# A nanobody on the helix and strand face of ComK

The binder, a nanobody, covers a patch of the target where a helix, a neighbouring strand and the loop between them meet. The patch is mostly greasy, with acidic side chains along the helix and a lysine on a strand. The target is the competence protein ComK from *Amedibacillus dolichus*, possibly one domain of it; its relative in *Bacillus subtilis* is the master regulator of competence. Structures and outcomes here are all computed, not measured: they are what a structure prediction model expects, and real binding may differ.

Target, ComK: MIYWIKSSDYQTSAIIMKKEGSVKLENMSPLQFLDAWCLEYGSTYEGRKRALQKHLQITQKVPILISEQTKDFMFPTCAIHCEGCIWINYRFVEEVKRKEAKTLVRFFDDSVLLLDTDIRSIRRELKICERYLAFLRFA

Starting binder: EVQLVESGGGLVQAGGSLRLSCVASGIGANLNFMAWYRQPPGNERDWVATILNGLIKYADSVKGRFTVSRDNAKNTLYLQMNSLEPEDTATYYCWDIMRDIWGQGTLVTVSS

Folding the sequences together gives this model.
Amino acid sequence: MIYWIKSSDYQTSAIIMKKEGSVKLENMSPLQFLDAWCLEYGSTYEGRKRALQKHLQITQKVPILISEQTKDFMFPTCAIHCEGCIWINYRFVEEVKRKEAKTLVRFFDDSVLLLDTDIRSIRRELKICERYLAFLRFA
Amino acid sequence: EVQLVESGGGLVQAGGSLRLSCVASGIGANLNFMAWYRQPPGNERDWVATILNGLIKYADSVKGRFTVSRDNAKNTLYLQMNSLEPEDTATYYCWDIMRDIWGQGTLVTVSS
Repeated sequence: MIYWIKSSDYQTSAIIMKKEGSVKLENMSPLQFLDAWCLEYGSTYEGRKRALQKHLQITQKVPILISEQTKDFMFPTCAIHCEGCIWINYRFVEEVKRKEAKTLVRFFDDSVLLLDTDIRSIRRELKICERYLAFLRFA
Repeated sequence: EVQLVESGGGLVQAGGSLRLSCVASGIGANLNFMAWYRQPPGNERDWVATILNGLIKYADSVKGRFTVSRDNAKNTLYLQMNSLEPEDTATYYCWDIMRDIWGQGTLVTVSS
């Protein structure tokens, strides 16, 4: 169960936060990992991105539905080329709230992620994920 | 549950070669997201190589000498180690990244 992914080493490597703790993928960027993860379910990062963009008319910060089967759904906190971008798995988000000047994301196991990203931006991404799942169910 | 079993370690002279195997078994086992790590005596585990659905990356210290490959029919990941040096002496582990499961390790000793 992957909760979030961020870049390290100037976007050349990835840190993956799982239920058991974080792991580092040496010389594998977040986008390379996401693409490989999409391939496991018969698509690509770009294919998933374009599908959502066409259906919901979203042009930036596009969430990636990894699998309709597992419901793993990764959304970025900012522009994907930004070093501070974190990919969060919508599947495991329980609550998002303000904490002082930051945004707190709480997962189902009560683990937390504290973000500099404005809470409205995170809520926008959550709504996009909800809209896309609803679209796929009811078209 | 997925299990990983490494084999093929042993004593080899410097300049020699070994091929390590990592056999994955159990429900849901696959080789799509795997890595090789090694732990030199008295040290931390060091990254050796990663494979993500055909994308393969190597640590600089092993590039050109080590090769990762898969036999999906046998559910086996391989690490071919050539031009071995005493500094390659370590216990070698395979790792299932998505399941966060490690094998028991196989010891490689490179003598001068």

Residues are numbered sequentially along each chain. In the starting model, the binder's F33 (CDR1) sits on the target helix against F33, A36, W37 and E40. CDR2 runs from the loop residue M28 up the helix, through T50, L52, N53, L55 and K57. CDR3 reaches the strands: W95 meets V23 and L25, I97 meets L25 and K18, and M98 meets I2, F33 and W37.

## CDR2 along the helix

With L55Y, the binder is predicted to bind the target more tightly. In CDR2, L55 rests on the target's M28 and Q32. Y55 keeps both and adds D35 and A36, with a hydrogen bond to D35. Tyrosine probably suits this spot because it is both aromatic and polar, facing a methionine and an acid together. The incumbent now carries L55Y.

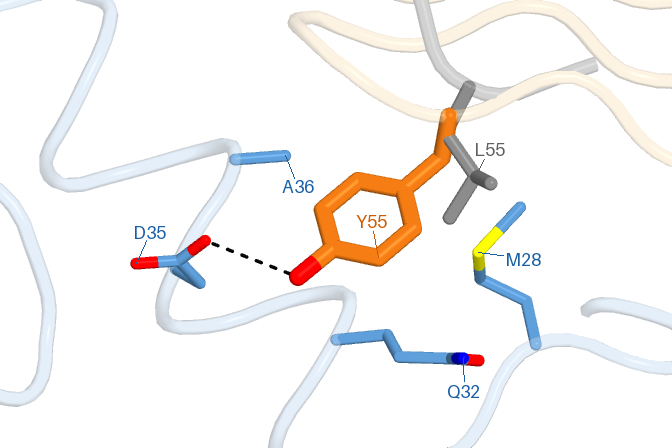
Close-up of L55Y, with the old side chain in gray, the new one in orange and target residues M28, Q32, D35 and A36 in blue. In every panel, a dashed line is a polar contact in that particular model; some don't hold up in repeat predictions, and the text doesn't count them.

With L52I, this binder is predicted to grip the target far worse. L52, in the middle of CDR2, touches the target's M28 and A36. I52 keeps A36 but loses M28, and the neighbouring T50 loses M28 too. The two side chains are equally greasy, so the difference is likely one of shape: isoleucine branches closer to the backbone. The incumbent keeps L52.

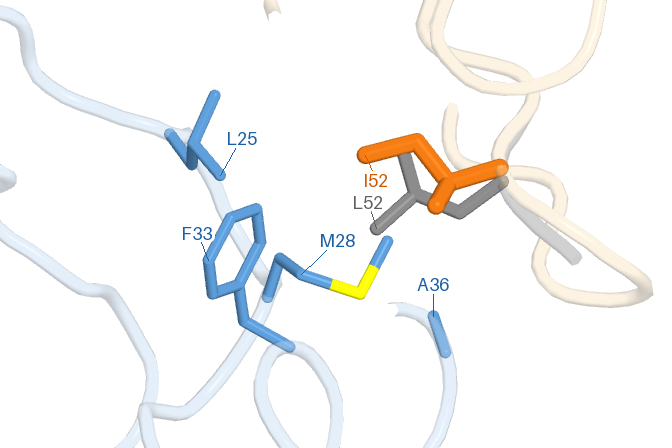
Close-up of L52I, with target residues L25, M28, F33 and A36.

For this binder, N53Y is predicted to be binding-neutral. N53 hydrogen-bonds to the backbone of the target's A36 and lies against A36 and L39. Y53 gives up that bond but keeps both neighbours and reaches E40. Elsewhere L52 gains target F33, while N32 loses its hydrogen bond to E40. These gains and losses plausibly cancel. The incumbent keeps N53.

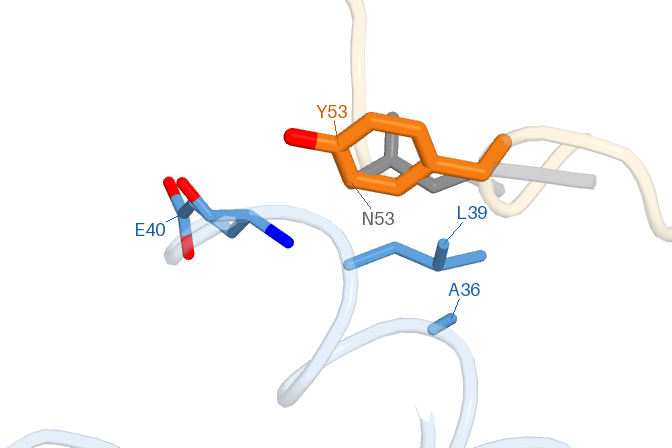
Close-up of N53Y, with target residues A36, L39 and E40.

If the binder undergoes Y55R, its complex with the target is expected to form far less readily. Y55 has been touching M28, Q32, D35 and A36 and bonding to D35. With R55 the model settles on no reliable placement, so there are no new contacts to read. Arginine's charge might have paired with D35, but it apparently cannot replace an aromatic ring that also covers M28 and A36. The incumbent keeps Y55.

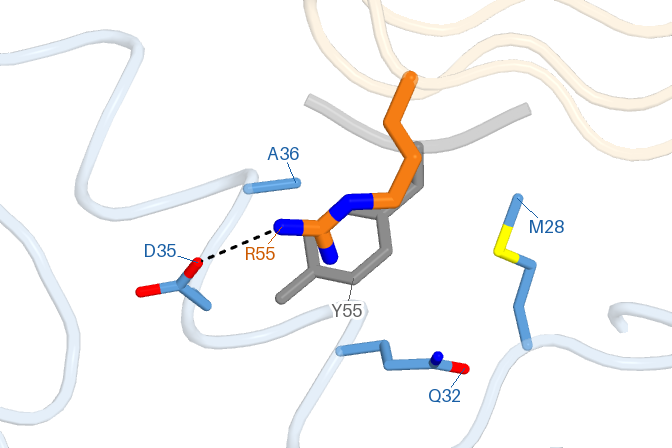
Close-up of Y55R, with target residues M28, Q32, D35 and A36.

## CDR1 over the helix

As long as F33V is included, the binder is predicted to fall far behind the incumbent. The binder's F33 lies in CDR1 against the target's F33, A36 and W37. V33 leaves the complex without a trustworthy pose. Valine is greasy but small and not aromatic, so it probably fills too little of the space beside two aromatic target residues. The incumbent keeps F33.

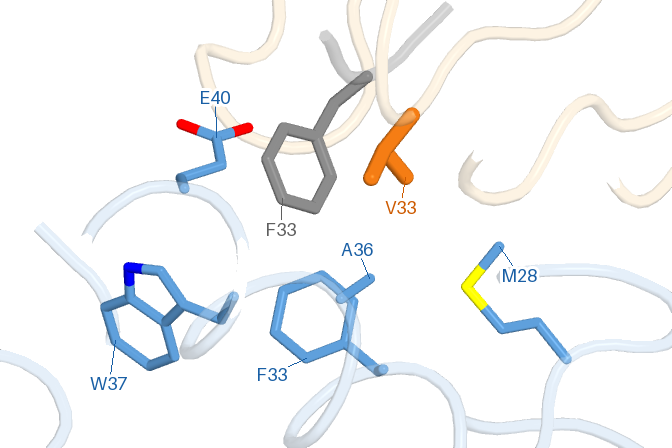
Close-up of F33V, with target residues M28, F33, A36, W37 and E40.

With N30R + D100N, the binder is predicted to bind the target more tightly. In CDR1, N30 only grazes the target's E40, whereas R30 forms a salt bridge with it. In CDR3, D100 and N100 both make only marginal contact, near K18 and V23, with N100 also close to E20. N32 now also rests on E40, while N53 no longer rests on A36. The new pairing of opposite charges is the likeliest contributor, but the mutations were made together and neither can be credited alone. The incumbent now carries both.

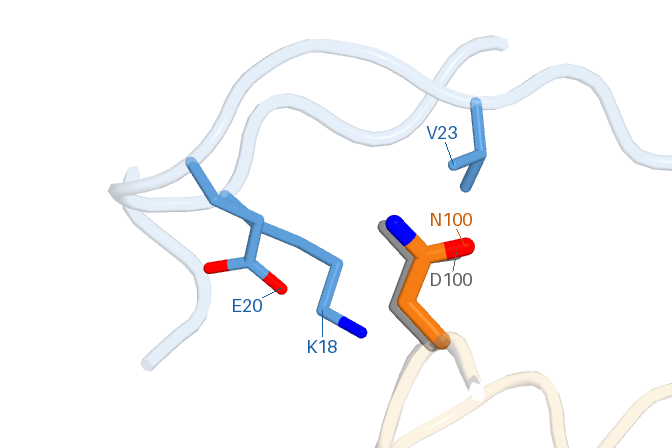
Close-up of D100N, with target residues K18, E20 and V23.

## CDR2 beside the loop

With T50L, this binder is predicted to grip the target far worse. T50, at the start of CDR2, sits on the target's M28. With L50 no dependable pose emerges, so contacts cannot explain the drop. Leucine is bulkier than threonine and lacks its hydroxyl; either difference could matter. The incumbent keeps T50.

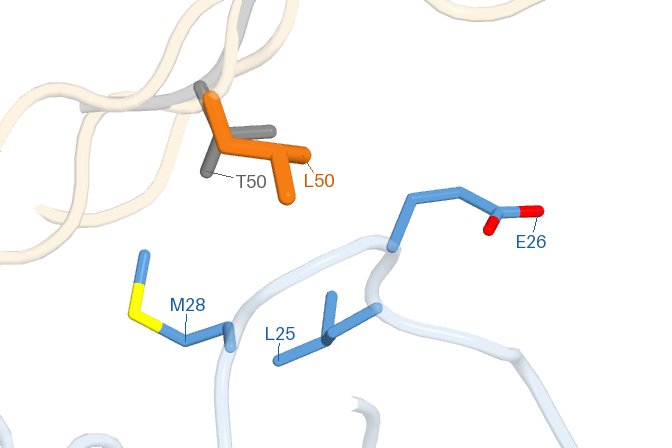
Close-up of T50L, with the variant laid onto the earlier design's pose and target residues L25, E26 and M28.

## CDR3 against the strands

For this binder, R99Y is predicted to be binding-neutral. R99 lies in CDR3 at the margin of the interface, making only slight contact with the target's K18, and Y99 does the same. A side chain that contributes so little can probably change its charge and shape at little cost. The incumbent keeps R99.

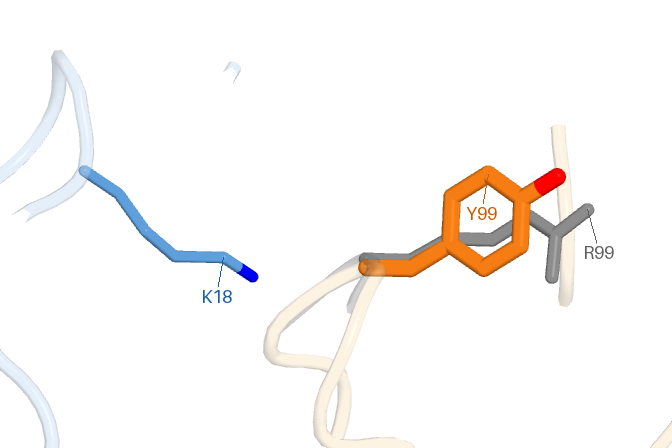
Close-up of R99Y, with target residue K18.

If the binder undergoes I97F, its complex with the target is expected to form about as readily. I97, also in CDR3, lies on the target's L25, and its backbone hydrogen-bonds to K18. F97 keeps both and spreads onto I16, V23 and F33. Meanwhile K57 in CDR2 loses its hydrogen bonds to Q32 and to the backbone of N27. The larger greasy contact and the lost polar ones may offset each other. The incumbent keeps I97.

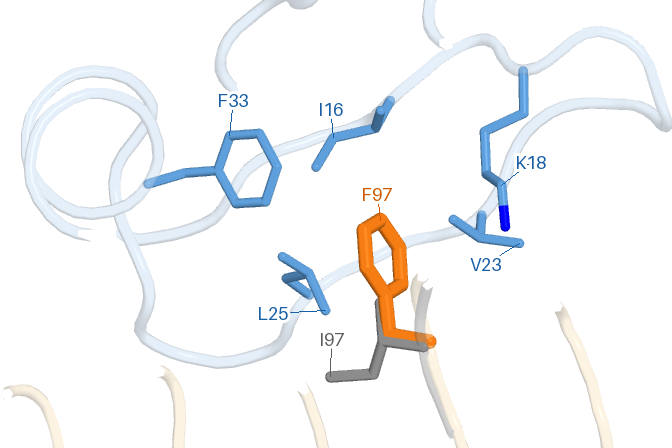
Close-up of I97F, with target residues I16, K18, V23, L25 and F33.

## The far edge and the tip of CDR2

As long as Y58S is included, the binder is predicted to track the incumbent closely. Y58, at the end of CDR2, merely brushes the target's N27, and S58 has no lasting contact at all. Losing a large aromatic side chain probably costs little where it was hardly used. The incumbent keeps Y58.

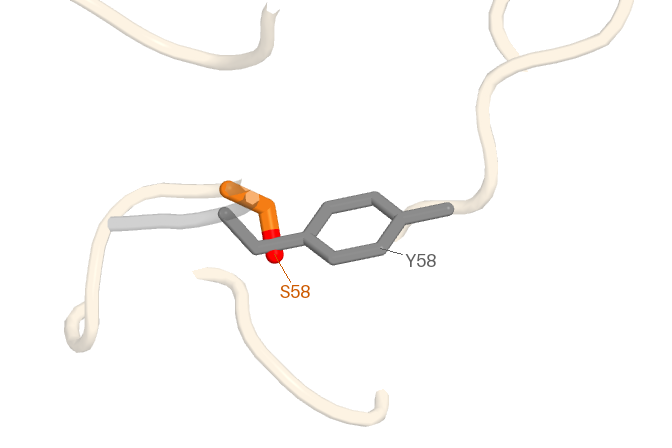
Close-up of Y58S, where no target residue is close enough to be drawn.

With N53P, the binder is predicted to bind the target more tightly. N53 now hydrogen-bonds to E40 and to the backbone of A36, and lies on L39. P53 gives up both bonds and rests on A36 and L39. Proline's compact, nonpolar ring may suit these two greasy neighbours, but the contacts alone do not account for a gain that comes with two lost hydrogen bonds. The incumbent now carries N53P.

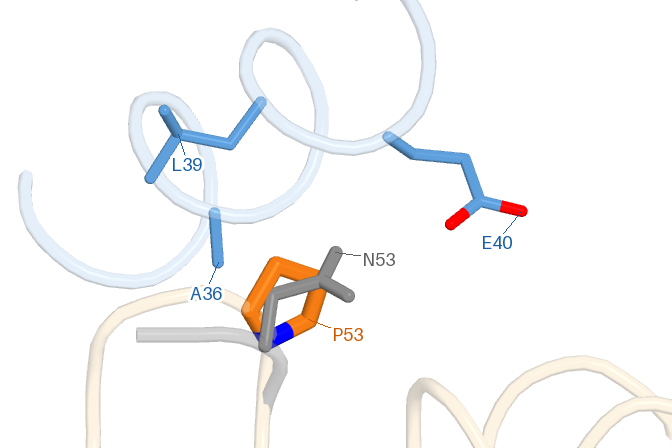
Close-up of N53P, with target residues A36, L39 and E40.

## Where CDR1 and CDR2 share the helix

With N32D + G54F, this binder is predicted to grip the target far worse. N32 in CDR1 hydrogen-bonds to the target's E40 and rests on it; G54 in CDR2 just reaches L39. Neither new side chain has a reliable pose. D32 would bring a negative charge towards the acidic E40, a likely penalty, while F54 puts bulk where there was none. The two effects cannot be separated. The incumbent keeps N32 and G54.

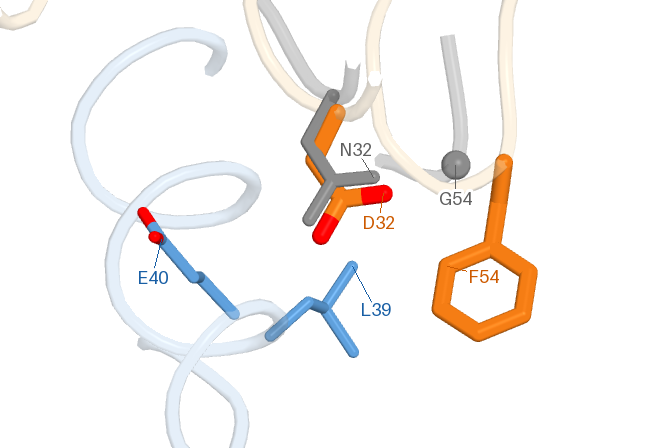
Close-up of N32D + G54F, with target residues L39 and E40.

For this binder, F33H is predicted to hinder binding severely. The binder's F33 touches the target's F33, A36, W37 and E40. H33 keeps only E40, now with a hydrogen bond. L52 picks up target F33, but K57 loses its bonds to Q32 and the N27 backbone. Histidine is more polar than phenylalanine, and one bond to E40 probably does not repay the lost greasy contact. The incumbent keeps F33.

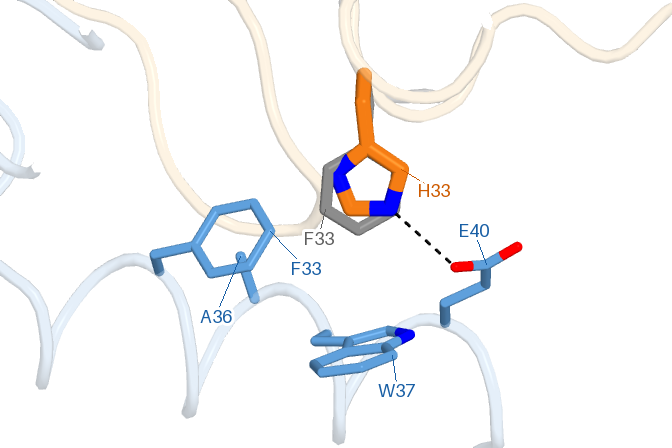
Close-up of F33H, with target residues F33, A36, W37 and E40.

If the binder undergoes F33W + T50V, its complex with the target is expected to form far less readily. W33 still covers the target's F33, A36 and W37 and hydrogen-bonds to E40. V50, however, only skims E26 and M28, where T50 sat firmly on M28. Contacts also fade elsewhere: N32 with E40, W47 with E26, and the I97 backbone bond to K18. Tryptophan's extra size may disturb the fit, or valine's missing hydroxyl may matter; the pair does not say which. The incumbent keeps F33 and T50.

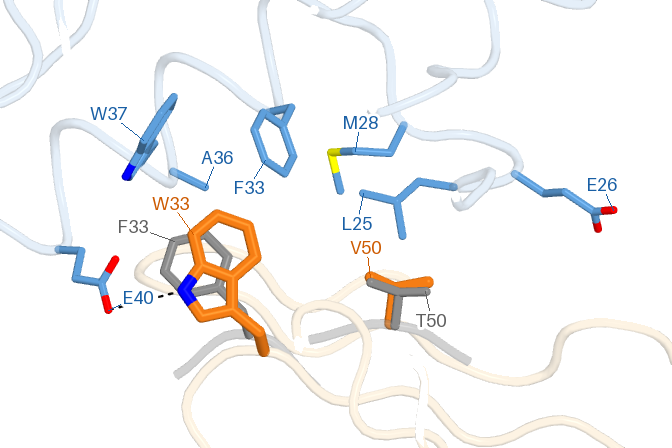
Close-up of F33W + T50V, with target residues L25, E26, M28, F33, A36, W37 and E40.

As long as P53N + Y55L is included, the binder is predicted to fall far behind the incumbent. This variant restores the starting residues at both positions. N53 regains its bond to the backbone of A36 but no longer rests on L39; L55 keeps M28 and Q32 but loses A36 and D35, including the hydrogen bond. The loss of tyrosine's polar and aromatic contacts probably contributes, though the shares are not separable. The incumbent keeps P53 and Y55.

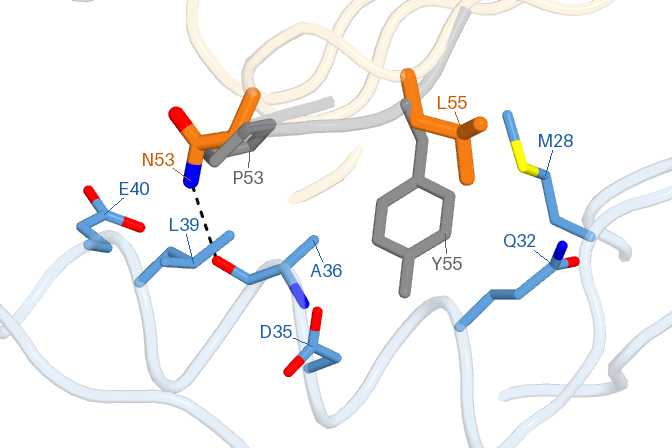
Close-up of P53N + Y55L, with target residues M28, Q32, D35, A36, L39 and E40.

## The assembled interface

The overall best design is therefore the starting binder with L55Y, N30R, D100N and N53P, and it is predicted to bind far better than the start.

Final binder: EVQLVESGGGLVQAGGSLRLSCVASGIGARLNFMAWYRQPPGNERDWVATILPGYIKYADSVKGRFTVSRDNAKNTLYLQMNSLEPEDTATYYCWDIMRNIWGQGTLVTVSS

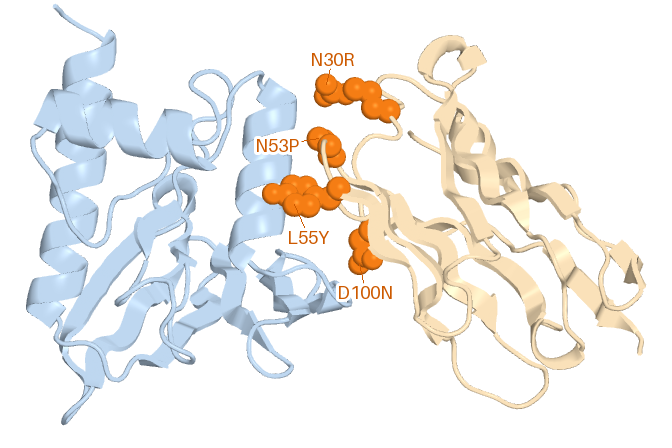
The whole final complex, with the target in pale blue, the binder in pale orange and the side chains that differ from the start as orange spheres.

## What this target wants from a binder

The predictions favor a greasy, aromatic centre on the helix, framed by polar groups that match its acids. At position 33, phenylalanine is the safest choice against the target's F33, A36 and W37: valine and histidine each cost a great deal, and tryptophan remains unresolved because it came with T50V. At 52, leucine is favored over isoleucine. At 55, tyrosine is favored for reaching M28 and D35 together, and arginine is to be avoided.

Near E40, the predictions favor a positive or neutral polar side chain, such as R30 and N32, with the caveat that R30 arrived alongside D100N. An acid there looks risky, though N32D was tried only with G54F. At 53, proline is favored beside A36 and L39, for reasons the contacts leave open. Threonine is best kept at 50, where leucine does badly and valine was not tested alone.

On the strands, W95, I97 and M98 supply greasy contact, and position 97 tolerates phenylalanine. Positions 58 and 99 hardly touch the target and tolerate the changes tried, so they offer room to adjust other properties rather than an obvious route to tighter predicted binding.